Nanobody designs against a cupin domain-containing protein from Rhodobacterales

Target sequence: MHYSILLEDAEGVSYFEDRTVDVPFRDFVPPAAPLQISDVYRATGFVFLTLPVGWKGVQHRSPRRQIAAILSGRFRVEAGSGEVRDFTAGDLFWMEDTTGAGHVSSAEDGVAATMVITQLG

Starting nanobody (VHH) sequence: EVQLVESGGGLVQPGGSLRLSCAASGRISIRARSAWFRQAPGQEREFVAGIRSWGGKTLYADSVRGRFTNSRDNSKNTLYLQMNSLRAEDTAVYYCAAGFKGIKSGEGRFGRAKYWGQGTLVTVSS

The predicted pose of the binder on its target:
């Protein structure tokens, strides 16, 4: 299961990498077919978030380690490295840029961007 | 699709000036970390000028400091390199670079760029 992760380099500048979560087949409720499931991740909380139409952020760092699951709209993130990524419905965006220069984000396409953000402890 | 397109190269006499442009499109922003590099025939690609992060001071290679000026137009997502007092040793293909990977601790460089333009040739000869 693919996700984008936003990391910090040795100078505190954010940059993207592409990663995957391992989701092996496991029996869950036999005789139903096996499903694909990851290991358990510990979390401290989650929030529901809407970026209103035309929302443009300022440069800021993530307040904590967190993962966003995009529900609708186009969420644009500019890393300090100069890479820009857009996230749409079904995309996962993992944030680890908590101490350095951070990122810039916006809602694009003239629609609100909605997501669930799970806070990692 | 991501693109960096350099322009403005050409033939110029020693002591002359050129202005290079690099237009970025797609998934590239030049306002954060971005840089110019150059490569002379038979040489390794070398850093010329750039910034490491938003609002950062422009860094210059010693060989061009005082002669070259790095600038940008964020509304056009475009870098500029004003090159004055050109010398034969400035003859090279000039590249812009963006979308850098992370820098390891202790590195004095910009790290490895993910995106490069095709380059623009600058020839300084009498």
């Amino acid at each position: 299961m693919h996700y984008s992760i936003l990391l910090e380099d040795a100078e505190g500048v954010s940059y993207f990498e592409d990663r995957t979560v391992d989701v092996p087949f496991r029996d869950f409720v036999p005789p139903a077919a096996p499903l694909q499931i990851s290991d358990v991740y510990r979390a401290t909380g989650f929030v529901f978030l809407t970026l209103p139409v035309g929302w443009k952020g300022v440069q800021h760092r993530s307040p904590r380690r967190q993962i966003a699951a995009i529900l609708s709209g186009r969420f644009r993130v500019e890393a300090g490295s100069g890479e820009v990524r857009d996230f749409t419905a079904g995309d996962l965006f993992w944030m680890e840029d908590t101490t350095g220069a951070g990122h810039v984000s916006s809602a694009e396409d003239g629609v609100a961007a909605t997501m669930v953000i799970t806070q990692l402890g | 699709e991501v693109q960096l397109v350099e322009s403005g190269g050409g033939l110029v006499q020693p002591g002359g000036s050129l202005r290079l442009s690099c237009a970025a499109s797609g998934r590239i922003s030049i306002r954060a970390r971005s840089a110019w590099f150059r490569q002379a025939p038979g040489q390794e690609r070398e850093f010329v000028a750039g910034i490491r992060s938003w609002g950062g001071k422009t860094l210059y290679a010693d060989s061009v400091r005082g002669r070259f000026t790095n600038s940008r137009d964020n509304s056009k997502n475009t870098l500029y390199l004003q090159m004055n007092s050109l010398r034969a040793e400035d003859t090279a293909v000039y590249y812009c670079a963006a979308g850098f990977k992370g820098i390891k601790s202790g590195e004095g460089r910009f790290g490895r760029a993910k995106y490069w333009g095709q380059g623009t040739l600058v020839t300084v000869s009498s």

The site combined two main stretches of the target. One ran from D9 to D18 and included the A10–E11 loop. The other ran from E78 to R85, with two strands joined by a turn at G80 and S81. Target Q59 and A101 to V104 completed a surface that offered acidic side chains, small nonpolar residues and exposed backbone.

All structures and binding effects described here were computed, and none was measured. Each design was compared with the template, meaning the best design up to that point, initially the starting nanobody. Mutations always refer to the nanobody, and residues are numbered sequentially along each chain, without an antibody numbering scheme.

Design 1. F100→Y, in CDR3, ranked worse than the template. F100 had formed a backbone-to-backbone hydrogen bond with target S81, whereas the tyrosine variant could not be placed reliably on the target. Tyrosine has the same backbone, so that bond did not explain the result. The added hydroxyl may have been hard to accommodate in the loop.

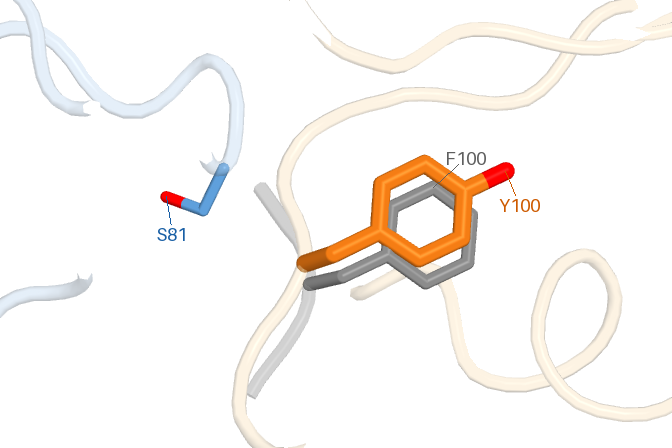
F100→Y near target S81, with the old side chain in gray, the new one in orange and target residues in blue. Dashes in these pictures mark polar contacts in a single prediction; the text goes by what most predictions agree on, which may be fewer bonds.

Design 2. K104→P, also in CDR3, was expected to reduce affinity. The lysine had only grazed target A10, and with proline the binding position became uncertain. So small a contact explained little. Proline restricts the backbone and removes a positive charge near the acidic D9 and E11 of the target, and either change could have mattered.

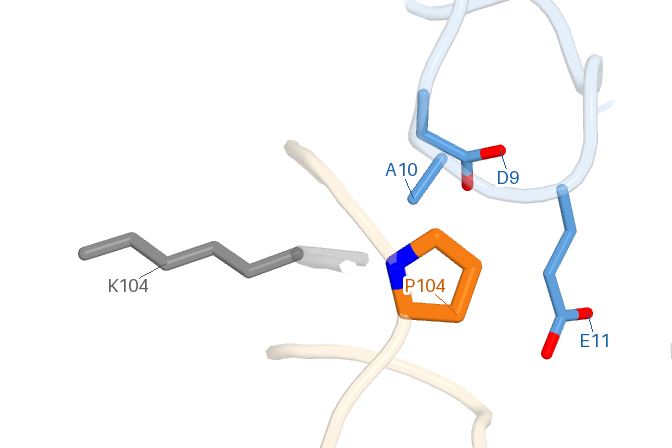
K104→P laid onto the template's pose, with target D9, A10 and E11.

Design 3. With I103→V in CDR3, the ranking was about the same, and the template was kept. I103 had rested against target D9 while its backbone hydrogen-bonded to D9 and to the backbone of A10. Valine, also branched and nonpolar but one carbon smaller, kept the packing against D9 without those bonds. They therefore seemed dispensable in this setting.

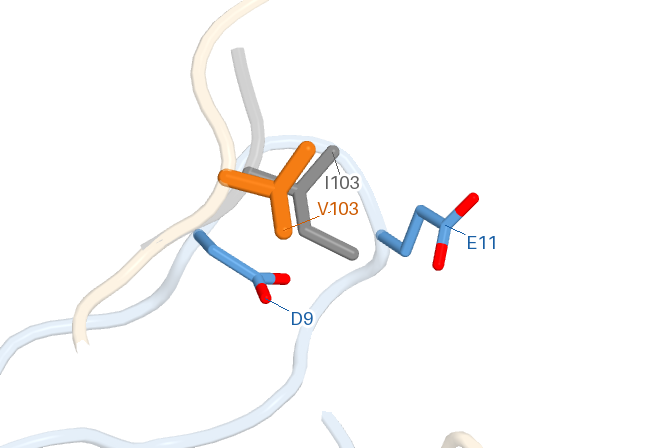
I103→V beside target D9 and E11.

Design 4. W54→H, in CDR2, made the nanobody far less likely to bind, by the model. The tryptophan had lain against target Q59, E78 to G80 and G102 to V104, bridging separate segments of the chain. The histidine variant gave no dependable complex. Glycines and alanines leave room for a broad, flat ring to approach the backbone, and the smaller, more polar imidazole probably covered too little of this patch.

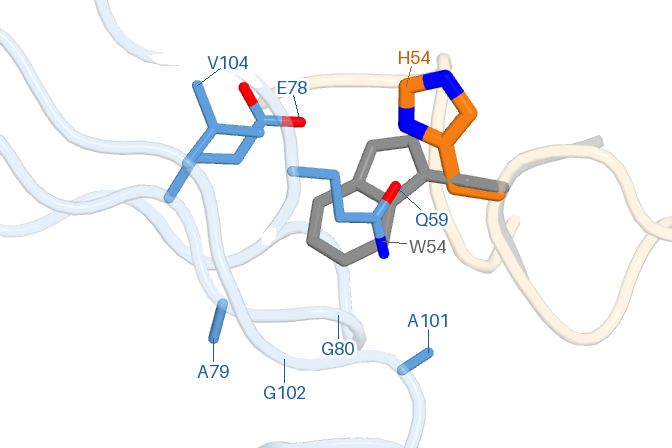
W54→H among target Q59, E78, A79, G80, A101, G102 and V104.

Design 5. The modelled interface deteriorated with G99→Y in CDR3. G99 had hydrogen-bonded to target S81, backbone to backbone, and no trustworthy arrangement emerged once it was replaced. Glycine permits close approach and unusual backbone angles, so a large aromatic side chain may have crowded the target's turn or reshaped the start of CDR3.

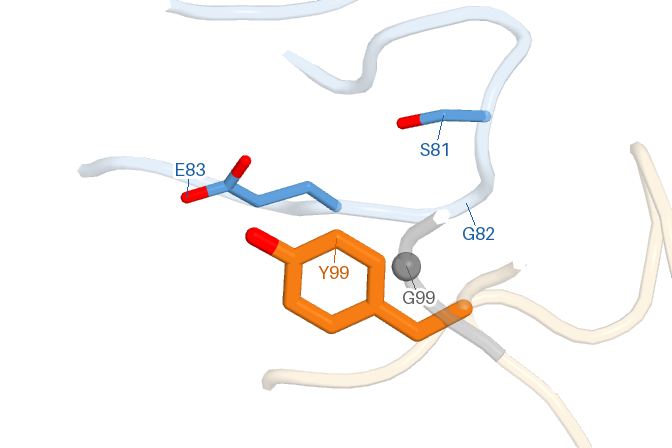
G99→Y next to target S81, G82 and E83.

Design 6. W54→I was expected to reduce affinity sharply. The tryptophan's broad contact with target Q59 and the segments around G80 and H103 gave way to an ill-defined complex. Isoleucine is hydrophobic, but it is compact and branched. Together with design 4, this suggested that neither nonpolar character nor a small aromatic ring could stand in for the size and shape of the indole.

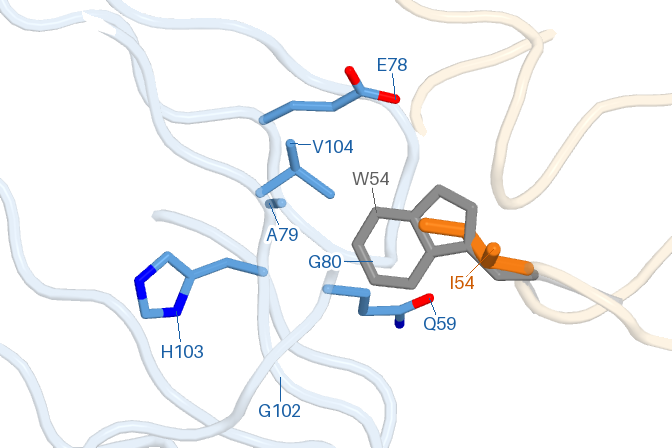
W54→I among target Q59, E78 to G80 and G102 to V104.

Design 7. K104→L ranked worse. As in design 2, a lysine that had just brushed target A10 was removed, and the nanobody's placement became unreliable. Leucine lacks proline's backbone restriction, so rigidity could not account for both results. Loss of a charged, water-exposed side chain near an acidic loop fitted both, although the direct contacts offered no evidence for this.

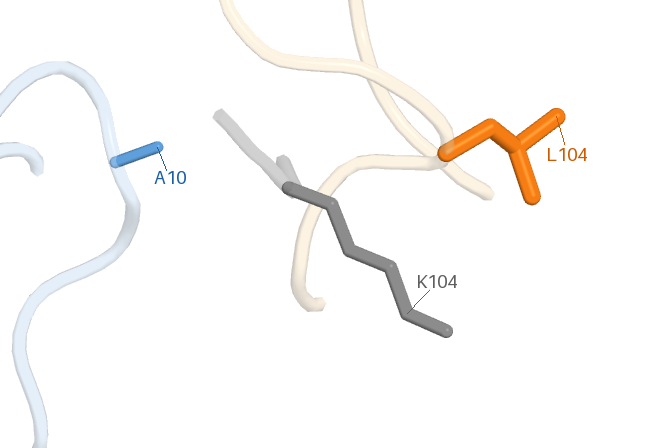
K104→L laid onto the template's pose, with target A10.

Design 8. After R33→L in CDR1, the nanobody was less likely to bind, by the model. R33 had formed a salt bridge with target D9, lain against V13 and S81, and hydrogen-bonded to G80 through both residues' backbones. It thus linked the two main stretches of the site. The leucine variant had no well-defined position on the target, plausibly because leucine supplied nonpolar surface without the reach or charge to pair with D9.

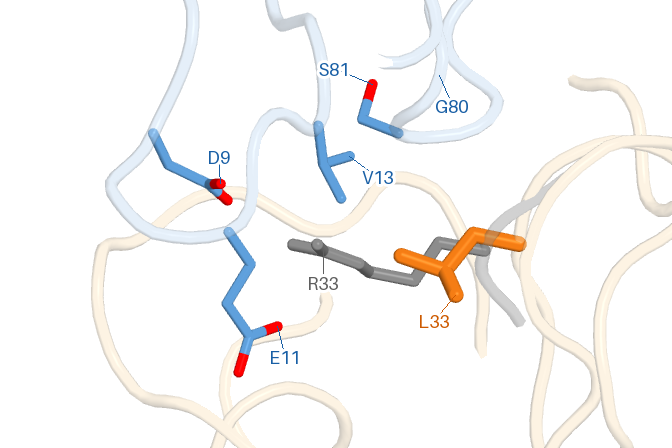
R33→L with target D9, E11, V13, G80 and S81.

Design 9. I28→T, in CDR1, ranked far better and became the template. Isoleucine and threonine alike made only glancing contact with target G82 and V84. The gains appeared in CDR3, where nanobody K114 and Y115 now packed against target E83. The contacts of residue 28 itself did not explain so large an effect. A smaller, more polar side chain may have let CDR1 settle differently along the target strand, bringing other parts of the nanobody closer.

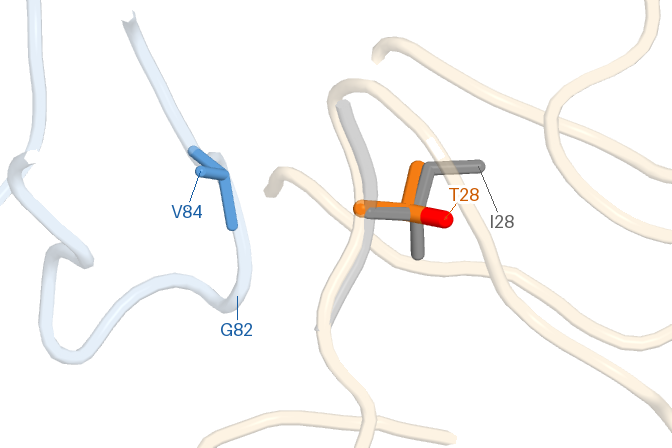
I28→T near target G82 and V84.

Design 10. The modelled interface improved with S29→H in CDR1, and this design, which retained T28, became the template. Serine had touched and hydrogen-bonded to target E78, and its backbone had paired with that of G82. Histidine kept the backbone bond and the packing against E78, extended its contact to G82 and V84, and exchanged the hydrogen bond with E78 for one with the backbone of A79. Elsewhere, nanobody A98 came against target G82, while K114 lost its packing with E83 but kept its salt bridge. The imidazole seemed to suit this spot because it could both cover the surface and bond to exposed backbone.

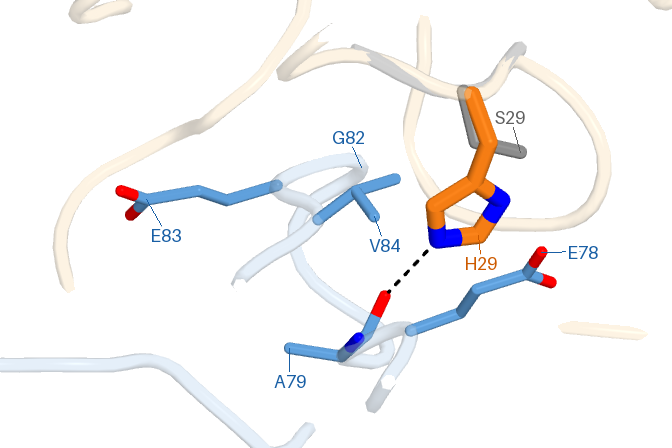
H29 in place of serine (S29→H), with target E78, A79, G82, E83 and V84.

Design 11. H29→N was expected to reduce affinity. Asparagine kept the backbone bond with target G82 and hydrogen-bonded to E78, much as serine had. It lost the ring's packing against E78, G82 and V84, along with the bond to A79. Nanobody R33 also lost a salt bridge that it made with target E11 in the template, and W54 lost contact with A101 and H103. Hydrogen bonding alone appeared insufficient to match histidine, whose ring may also have steadied the neighboring contacts.

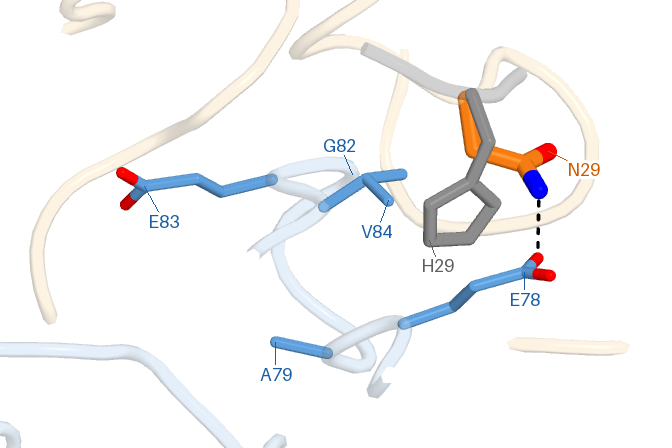
H29→N with target E78, A79, G82, E83 and V84.

Design 12. T28→I, which restored the original residue while keeping H29, ranked far worse. Isoleucine pressed against target G82, which threonine had only skimmed, but nanobody H29 lost its own packing there and its bond to the A79 backbone. Nanobody R27 gained contact with target V84 while coming close to the like charges of target R74 and R76, and the salt bridge from R33 to target E11 disappeared. The bulkier residue seemed to shift CDR1 unfavorably. Threonine was thus preferred with either serine or histidine at position 29, despite making little contact itself.

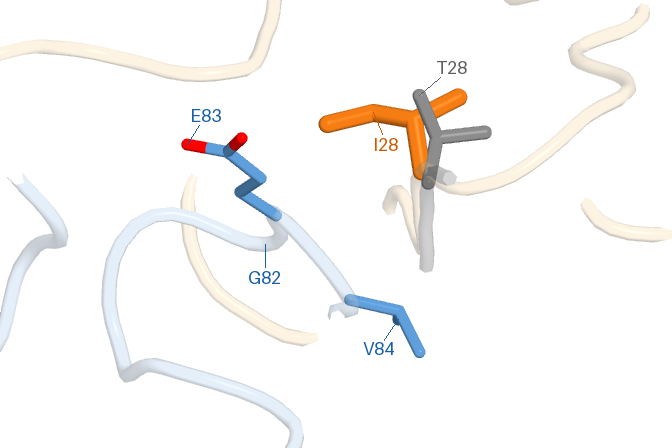
T28→I beside target G82, E83 and V84.

Design 13. With W54→P, the modelled interface deteriorated severely. In this template the tryptophan had covered target Q59, G80, A101, H103 and V104, and the proline variant could not be positioned with any certainty. Proline may have distorted CDR2, but the simplest reading was the one that also fitted histidine and isoleucine: none was large enough to span the patch.

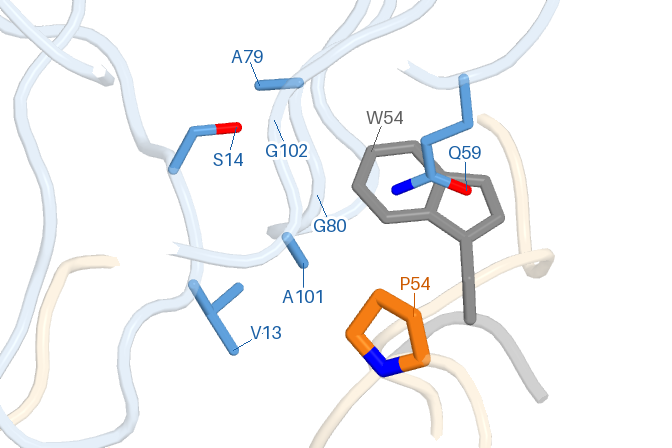
W54→P with target V13, S14, Q59, A79, G80, A101 and G102.

Design 14. Y115→R, at the end of CDR3, left the nanobody far less likely to bind, by the model. The tyrosine had rested against target E83, and the arginine variant yielded no credible complex. A positive charge might have looked suitable beside a glutamate, but nanobody K114 already paired with E83, and target R85 lay near that pair. Arginine may have added excess positive charge, or removed a ring that supported the base of the loop.

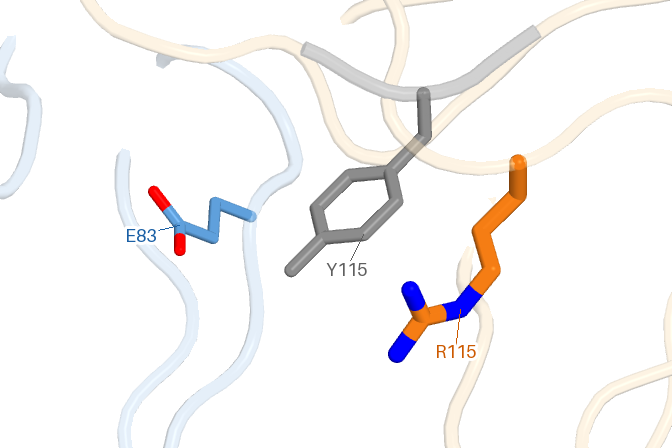
Y115→R next to target E83.

Design 15. K114→R, in CDR3, left the expected affinity about the same and was not carried forward. Both residues formed a salt bridge with target E83, and both sat near the like charge of target R85. The mutation preserved the attraction and the repulsion together, which was consistent with either basic side chain serving here.

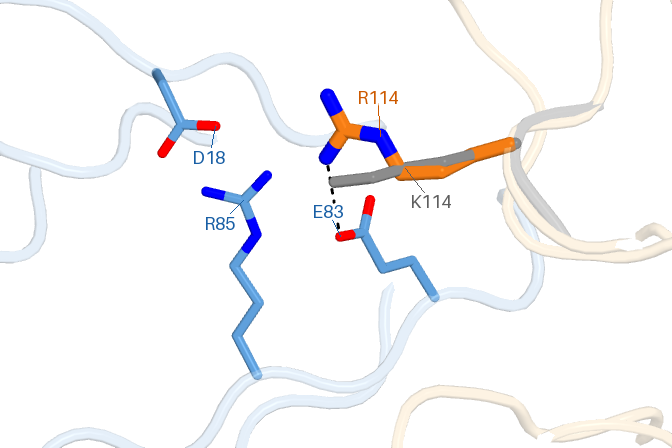
K114→R with target D18, E83 and R85.

Design 16. For F100→I, the modelled interface was essentially as good as before, and the template stayed in place. The backbone bond to target S81 persisted while nearby CDR3 contacts rearranged. Nanobody K101 came against target Y15, the backbone of nanobody G102 bonded to target D9, and Y115 gained a hydrogen bond to target E83. Meanwhile, the I103 backbone lost its bonds to target D9 and A10. These changes appeared to balance. Position 100 did not seem to need a ring, and the earlier tyrosine result, obtained on the starting template, may have reflected that residue's added polarity or length.

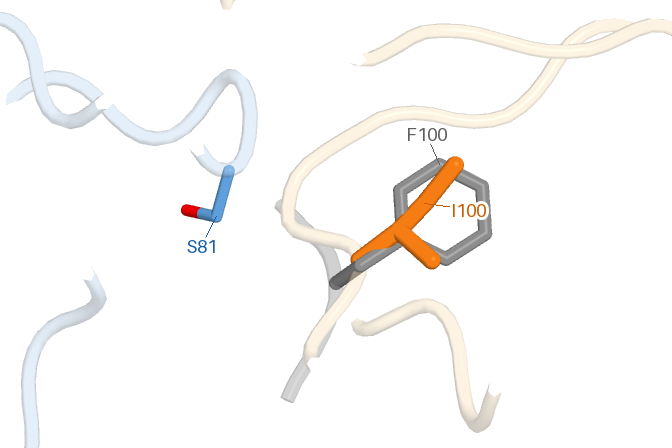
F100→I near target S81.

Design 17. S53→V, in CDR2, ranked worse. Serine had made only marginal contact with target V13 and A101, whereas valine packed against V13. That gain came with the loss of the salt bridge between nanobody R33 and target E11, and of the contact between W54 and target H103. The branched side chain may have nudged these neighbors out of position, costing more than its new nonpolar contact provided.

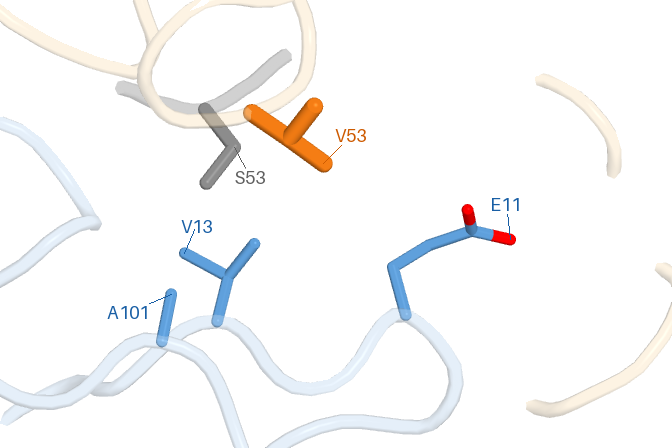
S53→V with target E11, V13 and A101.

Design 18. A large reduction in affinity was expected from R52→S in CDR2. R52 had formed a salt bridge with target E11, and the serine variant had no reliably defined binding position. Serine is neutral and much shorter, so it probably could not replace that link. The result suggested that E11 needed R52 as a partner even with R33 nearby.

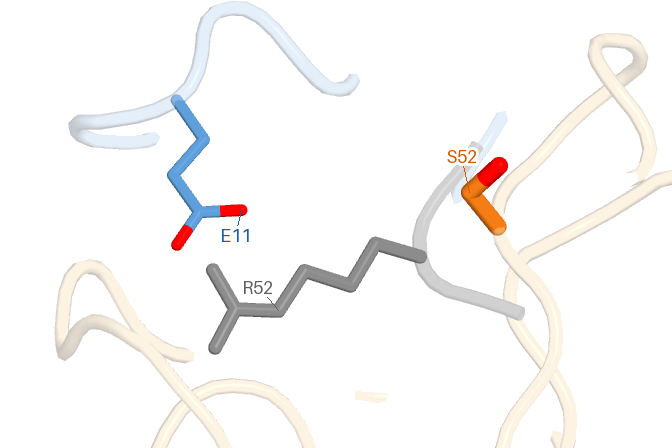
R52→S laid onto the template's pose, with target E11.

The best design overall was design 10, carrying I28→T and S29→H. It ranked far better than the starting nanobody, although its predicted interface was only moderately confident.

Final nanobody sequence: EVQLVESGGGLVQPGGSLRLSCAASGRTHIRARSAWFRQAPGQEREFVAGIRSWGGKTLYADSVRGRFTNSRDNSKNTLYLQMNSLRAEDTAVYYCAAGFKGIKSGEGRFGRAKYWGQGTLVTVSS

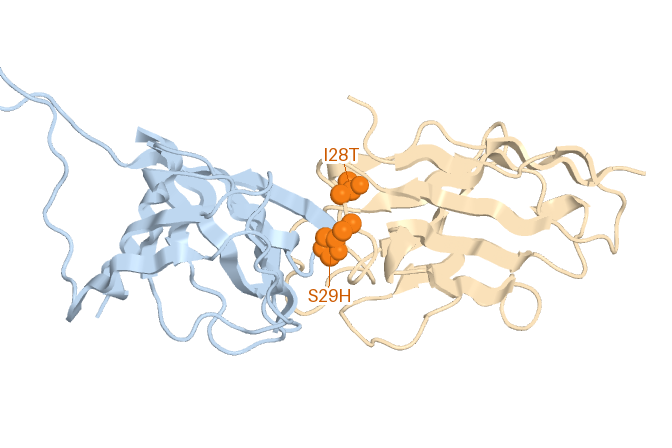
The whole final complex, with the target in pale blue, the nanobody in pale orange and the side chains that differ from the start as orange spheres.

Against this target, the predictions favored a binder that followed the exposed backbone from G80 to V84, with hydrogen bonds from the backbones of nanobody R27, H29, R33, G99 and F100. Within CDR1, they preferred threonine to isoleucine at position 28, and at position 29 a histidine that could both pack and bond to target A79. In CDR2, they strongly favored tryptophan at position 54 to cover the patch formed by target Q59, G80 and the segment from A101 to V104.

The acidic parts of the site were best met by long, positive side chains: R33 for target D9 and E11, R52 for E11, and lysine or arginine at position 114 for E83. Nanobody R31 paired with target E78 but was never varied. Isoleucine or valine served at position 103, and phenylalanine or isoleucine at position 100.

The predictions argued against shrinking W54, removing the charges of R33, R52 or K104, adding bulk at G99 or S53, and placing tyrosine at position 100 or arginine at position 115. They also cautioned against judging a mutation by its own contacts, since the added packing of I28 and V53 came with losses at neighboring residues and a worse ranking.